Q: The target is a macro domain-containing protein from Bacteroidota, possibly one domain of it: MIQSESNSINRPIYTPEHIDSLQPNEVFVFGSNLEGHHGGGAARTALKLFGAIYGQGVGLQGQSYAIPTMQGGIETIQPYVEDFVQFAKKNQHLFFYVTRIGCGIAGFRDEEIAPLFANALSLNNVCLPKSFVDYLDRLNIHLKQ

The starting minibinder is: QSRRRRRLRDRLQRIYLEISEFLRRRFAGLDEDEFDRLEFRFTRAFDEVQNALLAEVEEEDAAQ

Backbone model:
């Protein structure tokens, strides 16, 4: 009889478009405003289901992780994504589902956000949206030849 | 050119946050479920308008 690591074996390749439950060590990564209003989209899901804290716009909260996306352009988001990547590296016991942060009410295109997550591709405990991975793969294929 | 799109997006983000804050103050007396439905409807409606406006700017920029 094997005590399996079922959390790592049964996980999807890409962040599912709809997440309504999490295993205990899984974390829902969502785009926020810095004020932590959590009024719609993934932020509302995080608030209602995964322990996000009203008024907290950054970082781990319950089984969710907030990345602010509504303070300006991509350059304002990049340091928060870098902080997330470092957090994920330091917390290998947690598994992160990254949603399409910034691509809802914040109004960014997938192609603008996906490059911020290039350094997450090498992490075993981070799952990315299909659209982000597809874009990053196209960049690598184009650059190789 | 994406500069016009970025400016519009930034302005729409600020407007969304201002209206969202106003709704929270004005309707603080609603029960949790009633306010949740109000905020959700507002957010969806704003997102639809925002997507249309950003798409229009993209079309105009591509025609330049």
């Amino acid at each position: 009889m094997i005590q399996s690591e079922s959390n790592s074996i049964n996980r999807p390749i890409y962040t599912p478009e709809h997440i309504d439950s999490l295993q205990p060590n899984e974390v829902f990564v969502f785009g926020s405003n810095l004020e932590g209003h959590h009024g719609g989209g993934a932020a509302r899901t995080a608030l209602k289901l995964f322990g996000a804290i009203y008024g907290q716009g950054v970082g781990l909260q319950g089984q969710s992780y907030a990345i602010p996306t509504m303070q300006g352009g991509i350059e304002t988001i990049q340091p928060y994504v870098e902080d997330f990547v470092q957090f994920a590296k330091k917390n290998q016991h947690l598994f992160f589902y990254v949603t399409r942060i910034g691509c809802g009410i914040a109004g960014f295109r997938d192609e603008e956000i996906a490059p911020l997550f290039a350094n997450a591709l090498s992490l075993n405990n981070v799952c990315l949206p299909k659209s982000f991975v597809d874009y990053l793969d196209r960049l690598n294929i184009h650059l190789k030849q | 050119q994406s500069r016009r799109r970025r400016r519009l997006r930034d302005r729409l983000q600020r407007i969304y946050l201002e209206i969202s804050e106003f709704l929270r103050r004005r309707f603080a007396g609603l029960d949790e479920d009633e306010f949740d439905r109000l905020e959700f409807r507002f957010t969806r409606a704003f997102d639809e308008v925002q997507n249309a406006l950003l798409a229009e700017v993209e079309e105009e920029d591509a025609a330049q």

A: All structures and binding effects discussed here come from computed models of the complex, not from measurements.

Q: What happens with D to S at position 10 and E to Q at position 32? Binder D10, in helix 1, grazes target G72 and G73, while E32, in helix 2, makes no lasting contact.

A: Predicted affinity is higher, and this variant becomes the running best. Neither new residue holds the target, but binder R9 trades its salt bridge with target E112 for hydrogen bonds to the G72 and A106 backbones. Binder Q13 switches its hydrogen bond from target A106 to M70. Removing the neighboring aspartate may free R9 to reach that loop.

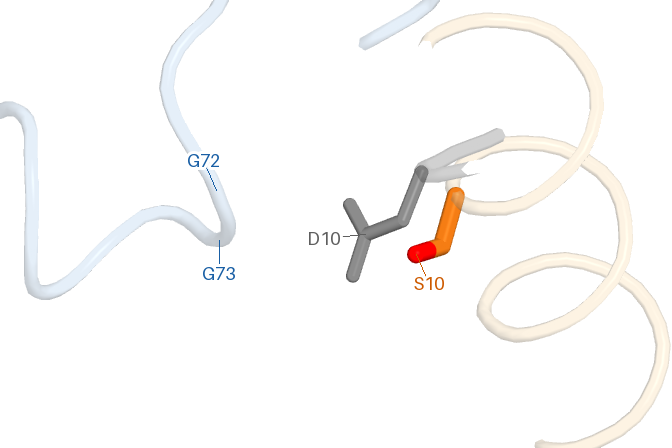
D to S at position 10 near target G72 and G73, with the old side chain gray, the new one orange and target residues blue. Throughout, dashed lines are the polar contacts of just the one model drawn; the description keeps to bonds found in a majority of the models.

Q: What about R to Q at position 5, R to T at 24 and E to D at 58? In helix 1, R5 bonds to the target's G107 backbone and lies against R109, and R24 bonds to target H37. In helix 2, E58 pairs with target R109.

A: These mutations are expected to reduce affinity, so they are dropped. Binder Q5 and D58 both engage target R109, but the G107 and H37 hydrogen bonds disappear, and binder R9 reverts to its starting contacts. The shorter side chains at 5 and 24 probably lack the reach.

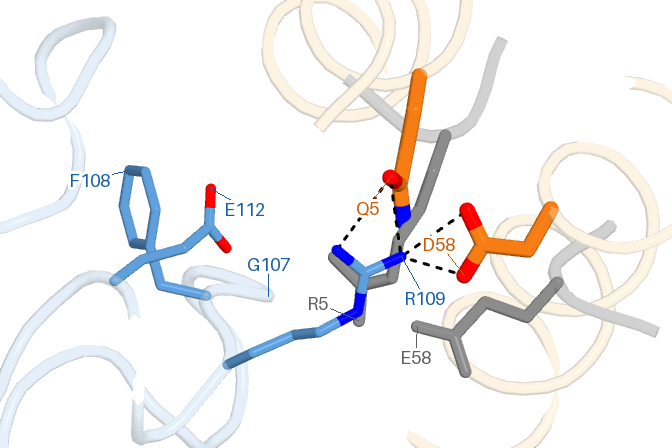
R to Q at position 5 and E to D at 58, with target G107, F108, R109 and E112.

Q: Consider R to V at position 9, R to T at 24 and Q to I at 50. R9 lies along target A106 to F108, R24 meets target H37, and Q50, in helix 2, bonds to the target's I105 backbone.

A: Predicted affinity is much lower, and the binder cannot be placed reliably. Valine and isoleucine side chains cannot donate hydrogen bonds, which may leave the target's loop backbone without partners.

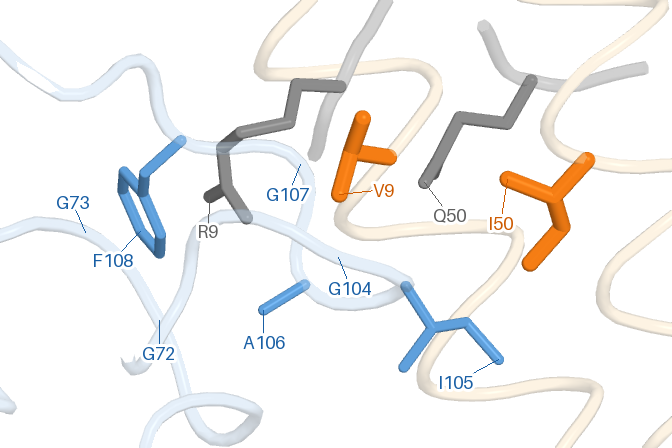
R to V at position 9 and Q to I at 50, with target G72, G73 and G104 to F108.

Q: And Q to E at position 1, D to S at 36 and E to A at 39? The terminal Q1 touches target R109. In helix 2, D36 forms salt bridges with target R44 and K48, and E39 rests on target G39.

A: The combination is expected to reduce affinity sharply, with no trustworthy model of the complex. Losing the negative charge that faces those basic target residues is a plausible cause.

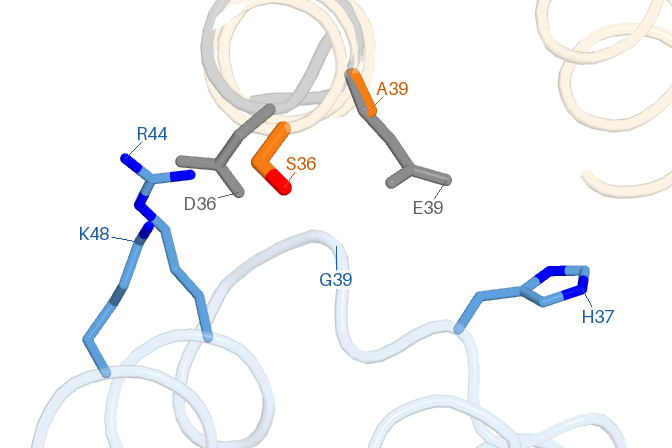
D to S at position 36 and E to A at 39, overlaid on the earlier pose beside target G39, R44 and K48.

Q: How do R to M at position 9 and Q to R at 13 fare? R9 bonds to the target's G72 and A106 backbones, and Q13, a turn further along helix 1, to that of M70.

A: Predicted affinity is lower, so the running best stands. Binder M9 still touches target G107 and F108, and R13 takes over the G72 and A106 bonds. However, binder Y16 loses target M70 and binder R24 loses target H37, suggesting that the relocated arginine shifts the helix.

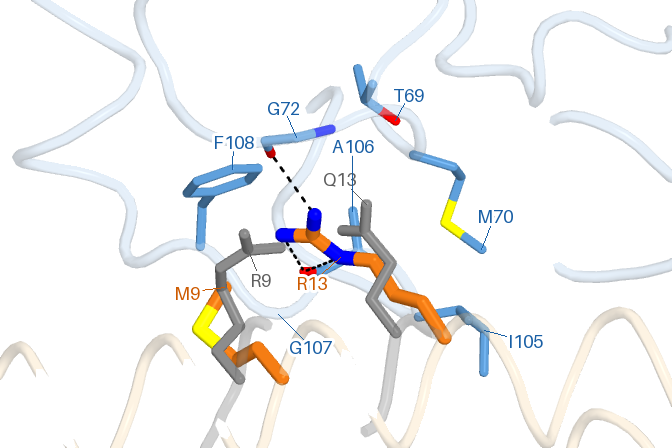
R to M at position 9 and Q to R at 13, with target M70, G72, A106 and F108.

Q: In helix 2, what follows from T to I at position 43, F to L at 46 and E to Y at 58? T43 and F46 both lean on target I105, and E58 pairs with target R109.

A: A large drop in affinity is predicted, and the binding arrangement becomes uncertain. Isoleucine and leucine are hydrophobic, so the fit around target I105 may depend on shape as well. The removed acid could also contribute.

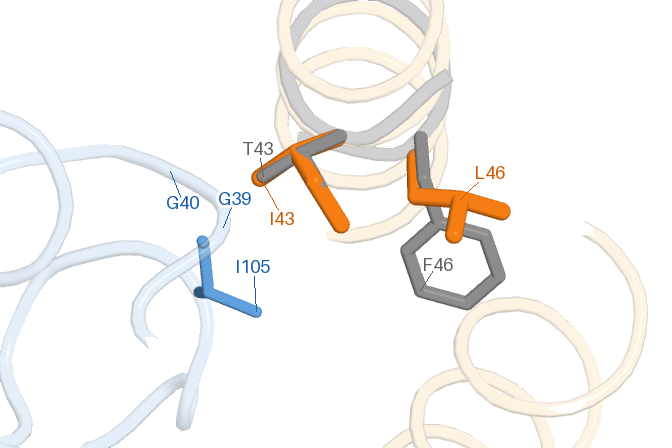
T to I at position 43 and F to L at 46, with target G39, G40 and I105.

Q: Take Y to R at position 16, E to R at 21 and D to N at 47. In helix 1, Y16 sits against target M70 and I105, and E21 brushes target H37. D47, in helix 2, touches target I105.

A: Predicted affinity falls steeply, and no dependable pose emerges. Replacing an aromatic ring with a charge beside two hydrophobic target residues is the likeliest problem.

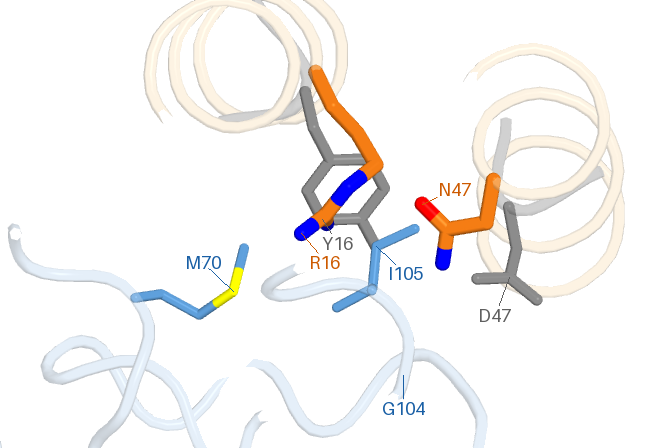
Y to R at position 16 and D to N at 47, overlaid on the earlier pose beside target M70, G104 and I105.

Q: What of Q to Y at position 13 with D to E at 36? Q13 contacts target M70, and D36 pairs with target R44 and K48.

A: This pair is expected to reduce affinity greatly, leaving the binder's position unresolved. Tyrosine may be too bulky by the target's M70 loop, or the longer acid may misplace its charge.

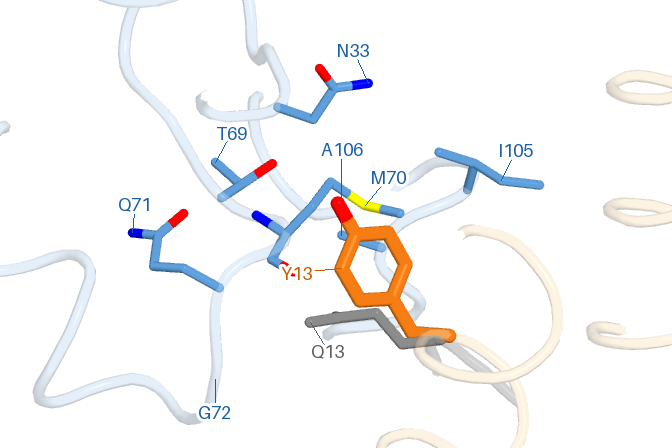
Q to Y at position 13, overlaid on the earlier pose beside target M70, G72 and A106.

Q: Suppose the mutations are E to R at position 21, E to L at 39 and F to Y at 40. E21 brushes target H37, while in helix 2, E39 rests on target G39 and F40 on target R44.

A: Predicted affinity is much higher, and all three carry forward into the running best. Binder R21 forms a salt bridge with target E35, L39 covers target H37 and G39, and Y40 stays against target R44. Binder L17 moves from target M70 to N33, and Q13 regains target A106. The new charge pair and nonpolar cover probably help, though their shares are unknown. Arginine at 21 also appeared alongside arginine at 16, so it cannot rescue every combination.

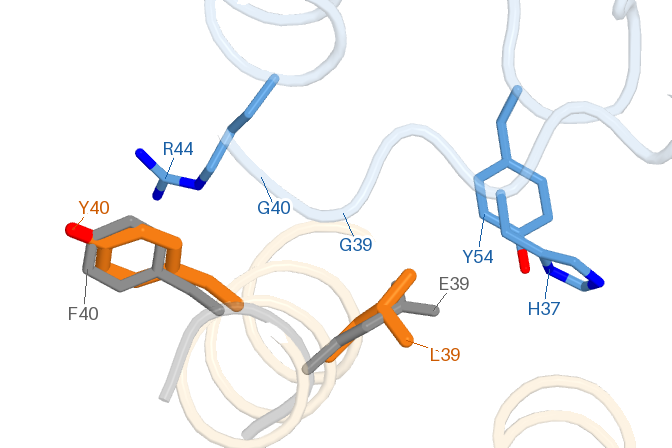
E to L at position 39 and F to Y at 40, with target H37, G39 and R44.

Q: How about R to F at position 9, Q to E at 13 and L to F at 54? R9 and Q13 both bond to the target's A106 backbone, and L54, in helix 2, skims target G107.

A: Predicted affinity is far lower than for the running best, with no credible placement. Neither phenylalanine nor charged glutamate can donate a side-chain hydrogen bond to a backbone carbonyl, which may explain it.

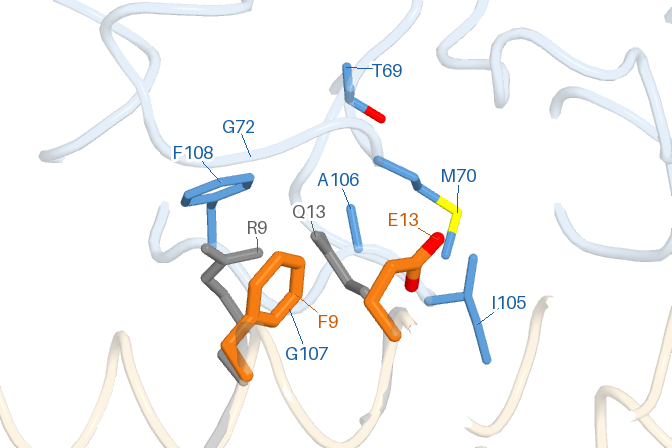
R to F at position 9 and Q to E at 13, overlaid on the earlier pose beside target M70, G72 and A106 to F108.

Q: And L to Q at position 17, R to Y at 21 and D to L at 36? L17 touches target N33, R21 pairs with target E35, and D36 with target R44 and K48.

A: They are expected to reduce affinity substantially, and the modelled complex is unreliable. Positions 21 and 36 both lose the charge that complements the target, a likely cost.

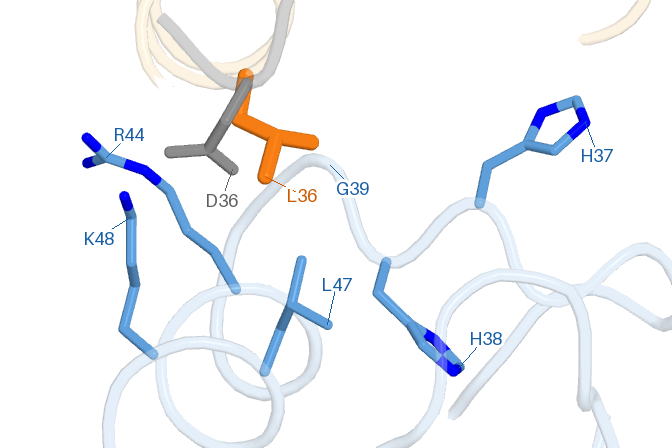
D to L at position 36, with target R44, L47 and K48.

Q: What happens with L to I at position 17 and Y to F at 40? L17 meets target N33, and Y40 meets target R44.

A: Although both mutations are conservative, predicted affinity is much lower and the pose is in doubt. Earlier designs dock with F40, so isoleucine's branching near the helix backbone is a suspect, but the contacts do not settle it.

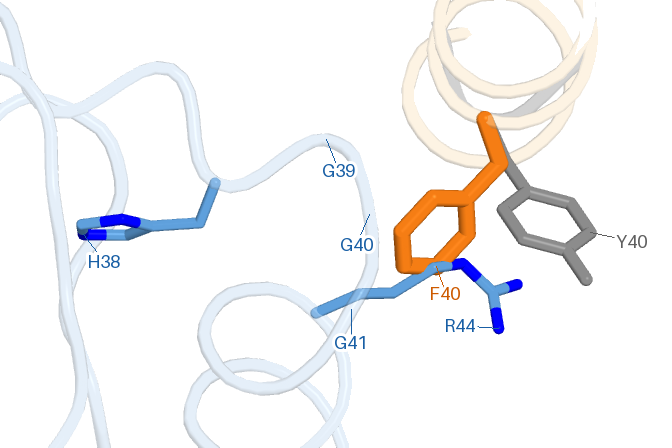
Y to F at position 40, overlaid on the earlier pose beside target G39, G40 and R44.

Q: Now take R to E at position 21, F to Y at 22 and Y to F at 40. R21 pairs with target E35, F22 in helix 1 has no regular target partner, and Y40 lies on target R44.

A: A large reduction in affinity is predicted. Binder F40 still touches target R44, and Y22 stays off the interface. Binder E21 bonds to target H37 but sits near the equally negative E35, and binder S20 loses target H37. Repulsion in place of a salt bridge is a likely reason, though the missing hydroxyl at 40 may matter too.

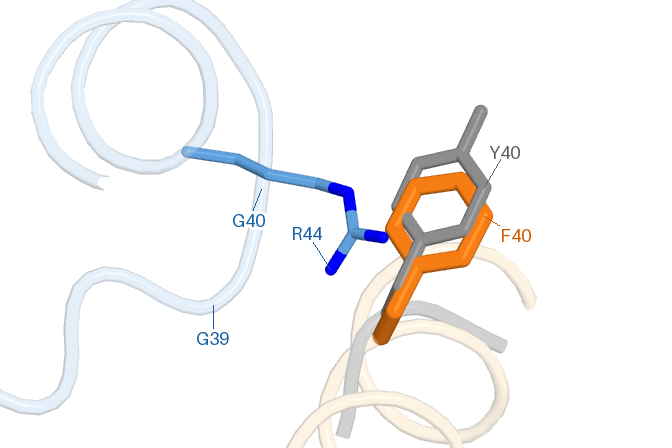
Y to F at position 40, with target G39, G40 and R44.

Q: What about R to D at position 5 and S to L at 20, both in helix 1? R5 bonds to the target's G107 backbone near the positive R109, and S20 touches target H37.

A: Predicted affinity drops markedly, with no convincing docked structure. An acid might seem to suit target R109, but aspartate probably cannot replace arginine's reach to the backbone. Leucine may also crowd target H37.

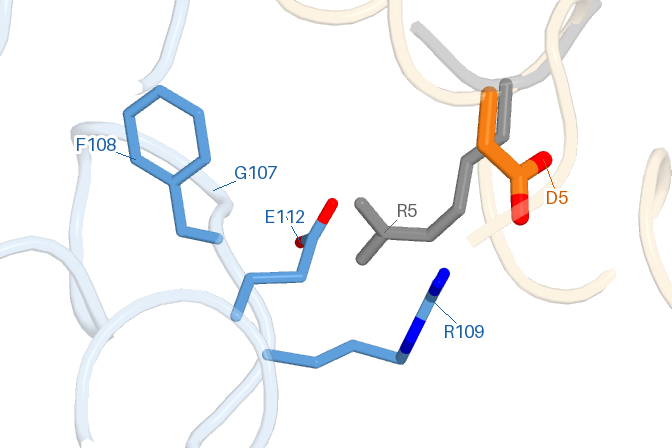
R to D at position 5, overlaid on the earlier pose beside target G107, F108, R109 and E112.

Q: Consider R to N at position 5, Y to F at 16 and F to R at 35. R5 reaches target G107, Y16 covers target M70 and I105, and F35, in helix 2, rests against target Y54.

A: This variant is expected to reduce affinity strongly, and where it would sit is unclear. It shortens position 5, removes a hydroxyl at 16 and gives up an aromatic pairing at 35, any of which could be responsible.

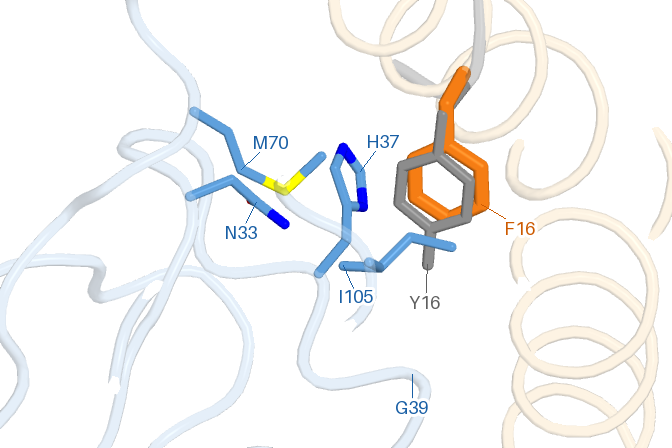
Y to F at position 16, overlaid on the earlier pose beside target N33, M70 and I105.

Q: How do Y to L at position 16, L to G at 17 and Y to E at 40 fare? Y16 touches target M70 and I105, L17 target N33, and Y40 target R44.

A: Predicted affinity is far lower, without a dependable pose. Two rings are gone and glycine tends to loosen helices, probably outweighing any attraction between binder E40 and target R44.

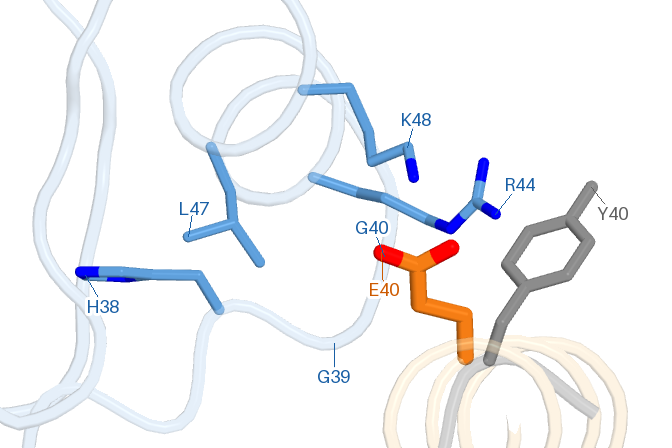
Y to E at position 40, overlaid on the earlier pose beside target G40, R44 and K48.

Q: And in helix 2, D to E at position 33, Q to K at 50 and E to Q at 58? D33 grazes target K48, Q50 bonds to the target's I105 backbone, and E58 pairs with target R109.

A: Together they are expected to enhance affinity, and they join the running best. Binder K50 bonds to the target's G104 backbone while lying against I105, and binder R9 regains its salt bridge with target E112. Binder E33 makes no lasting contact, Q58 only skims target R109, and L39 loses target H37. Lysine's long chain and donor tip may suit this loop, and the salt bridge at 58 appears dispensable here.

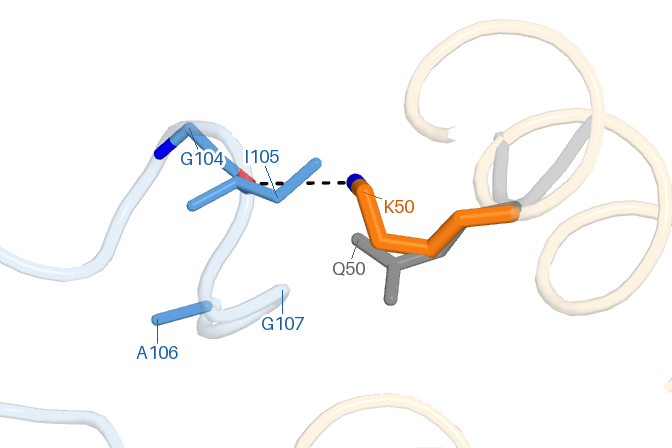
Q to K at position 50, with target G104 to G107.

Q: Which design is best overall?

A: This latest one, with much higher predicted affinity than the start and a confidently modelled interface. It carries S10, R21, Q32, E33, L39, Y40, K50 and Q58: QSRRRRRLRSRLQRIYLEISRFLRRRFAGLDQEEFDRLLYRFTRAFDEVKNALLAEVQEEDAAQ

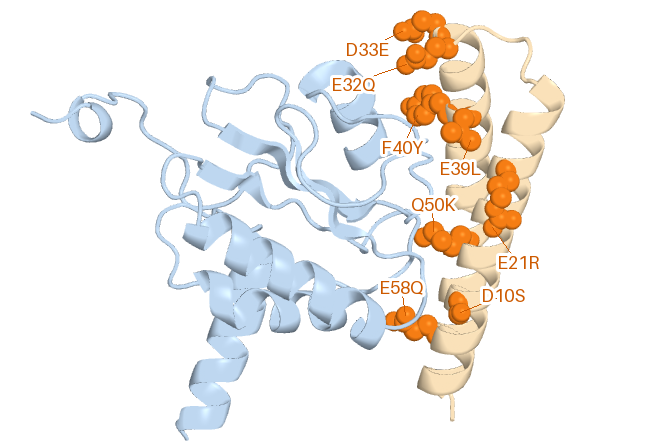
The final complex, with the target pale blue, the binder pale orange and side chains that differ from the start as orange spheres.

Q: What does this target want from a binder?

A: Every variant combines mutations, so single-position preferences are inferences. The predictions favor long hydrogen-bond donors along the target's G104 to G107 loop: binder R5, R9, Q13 and K50. They favor binder Y16 and F46 around target I105, L17 by target N33, a small S20 by target H37, F35 against target Y54, L39 over target G39 and Y40 against target R44. Charges do best when complementary, with binder R21 facing target E35, R9 near target E112 and D36 facing target R44.

The predictions argue against shortening position 5, putting nonpolar residues at 9 or 13, placing an acid at 21, and replacing Y16, L17 or D36, even with close relatives.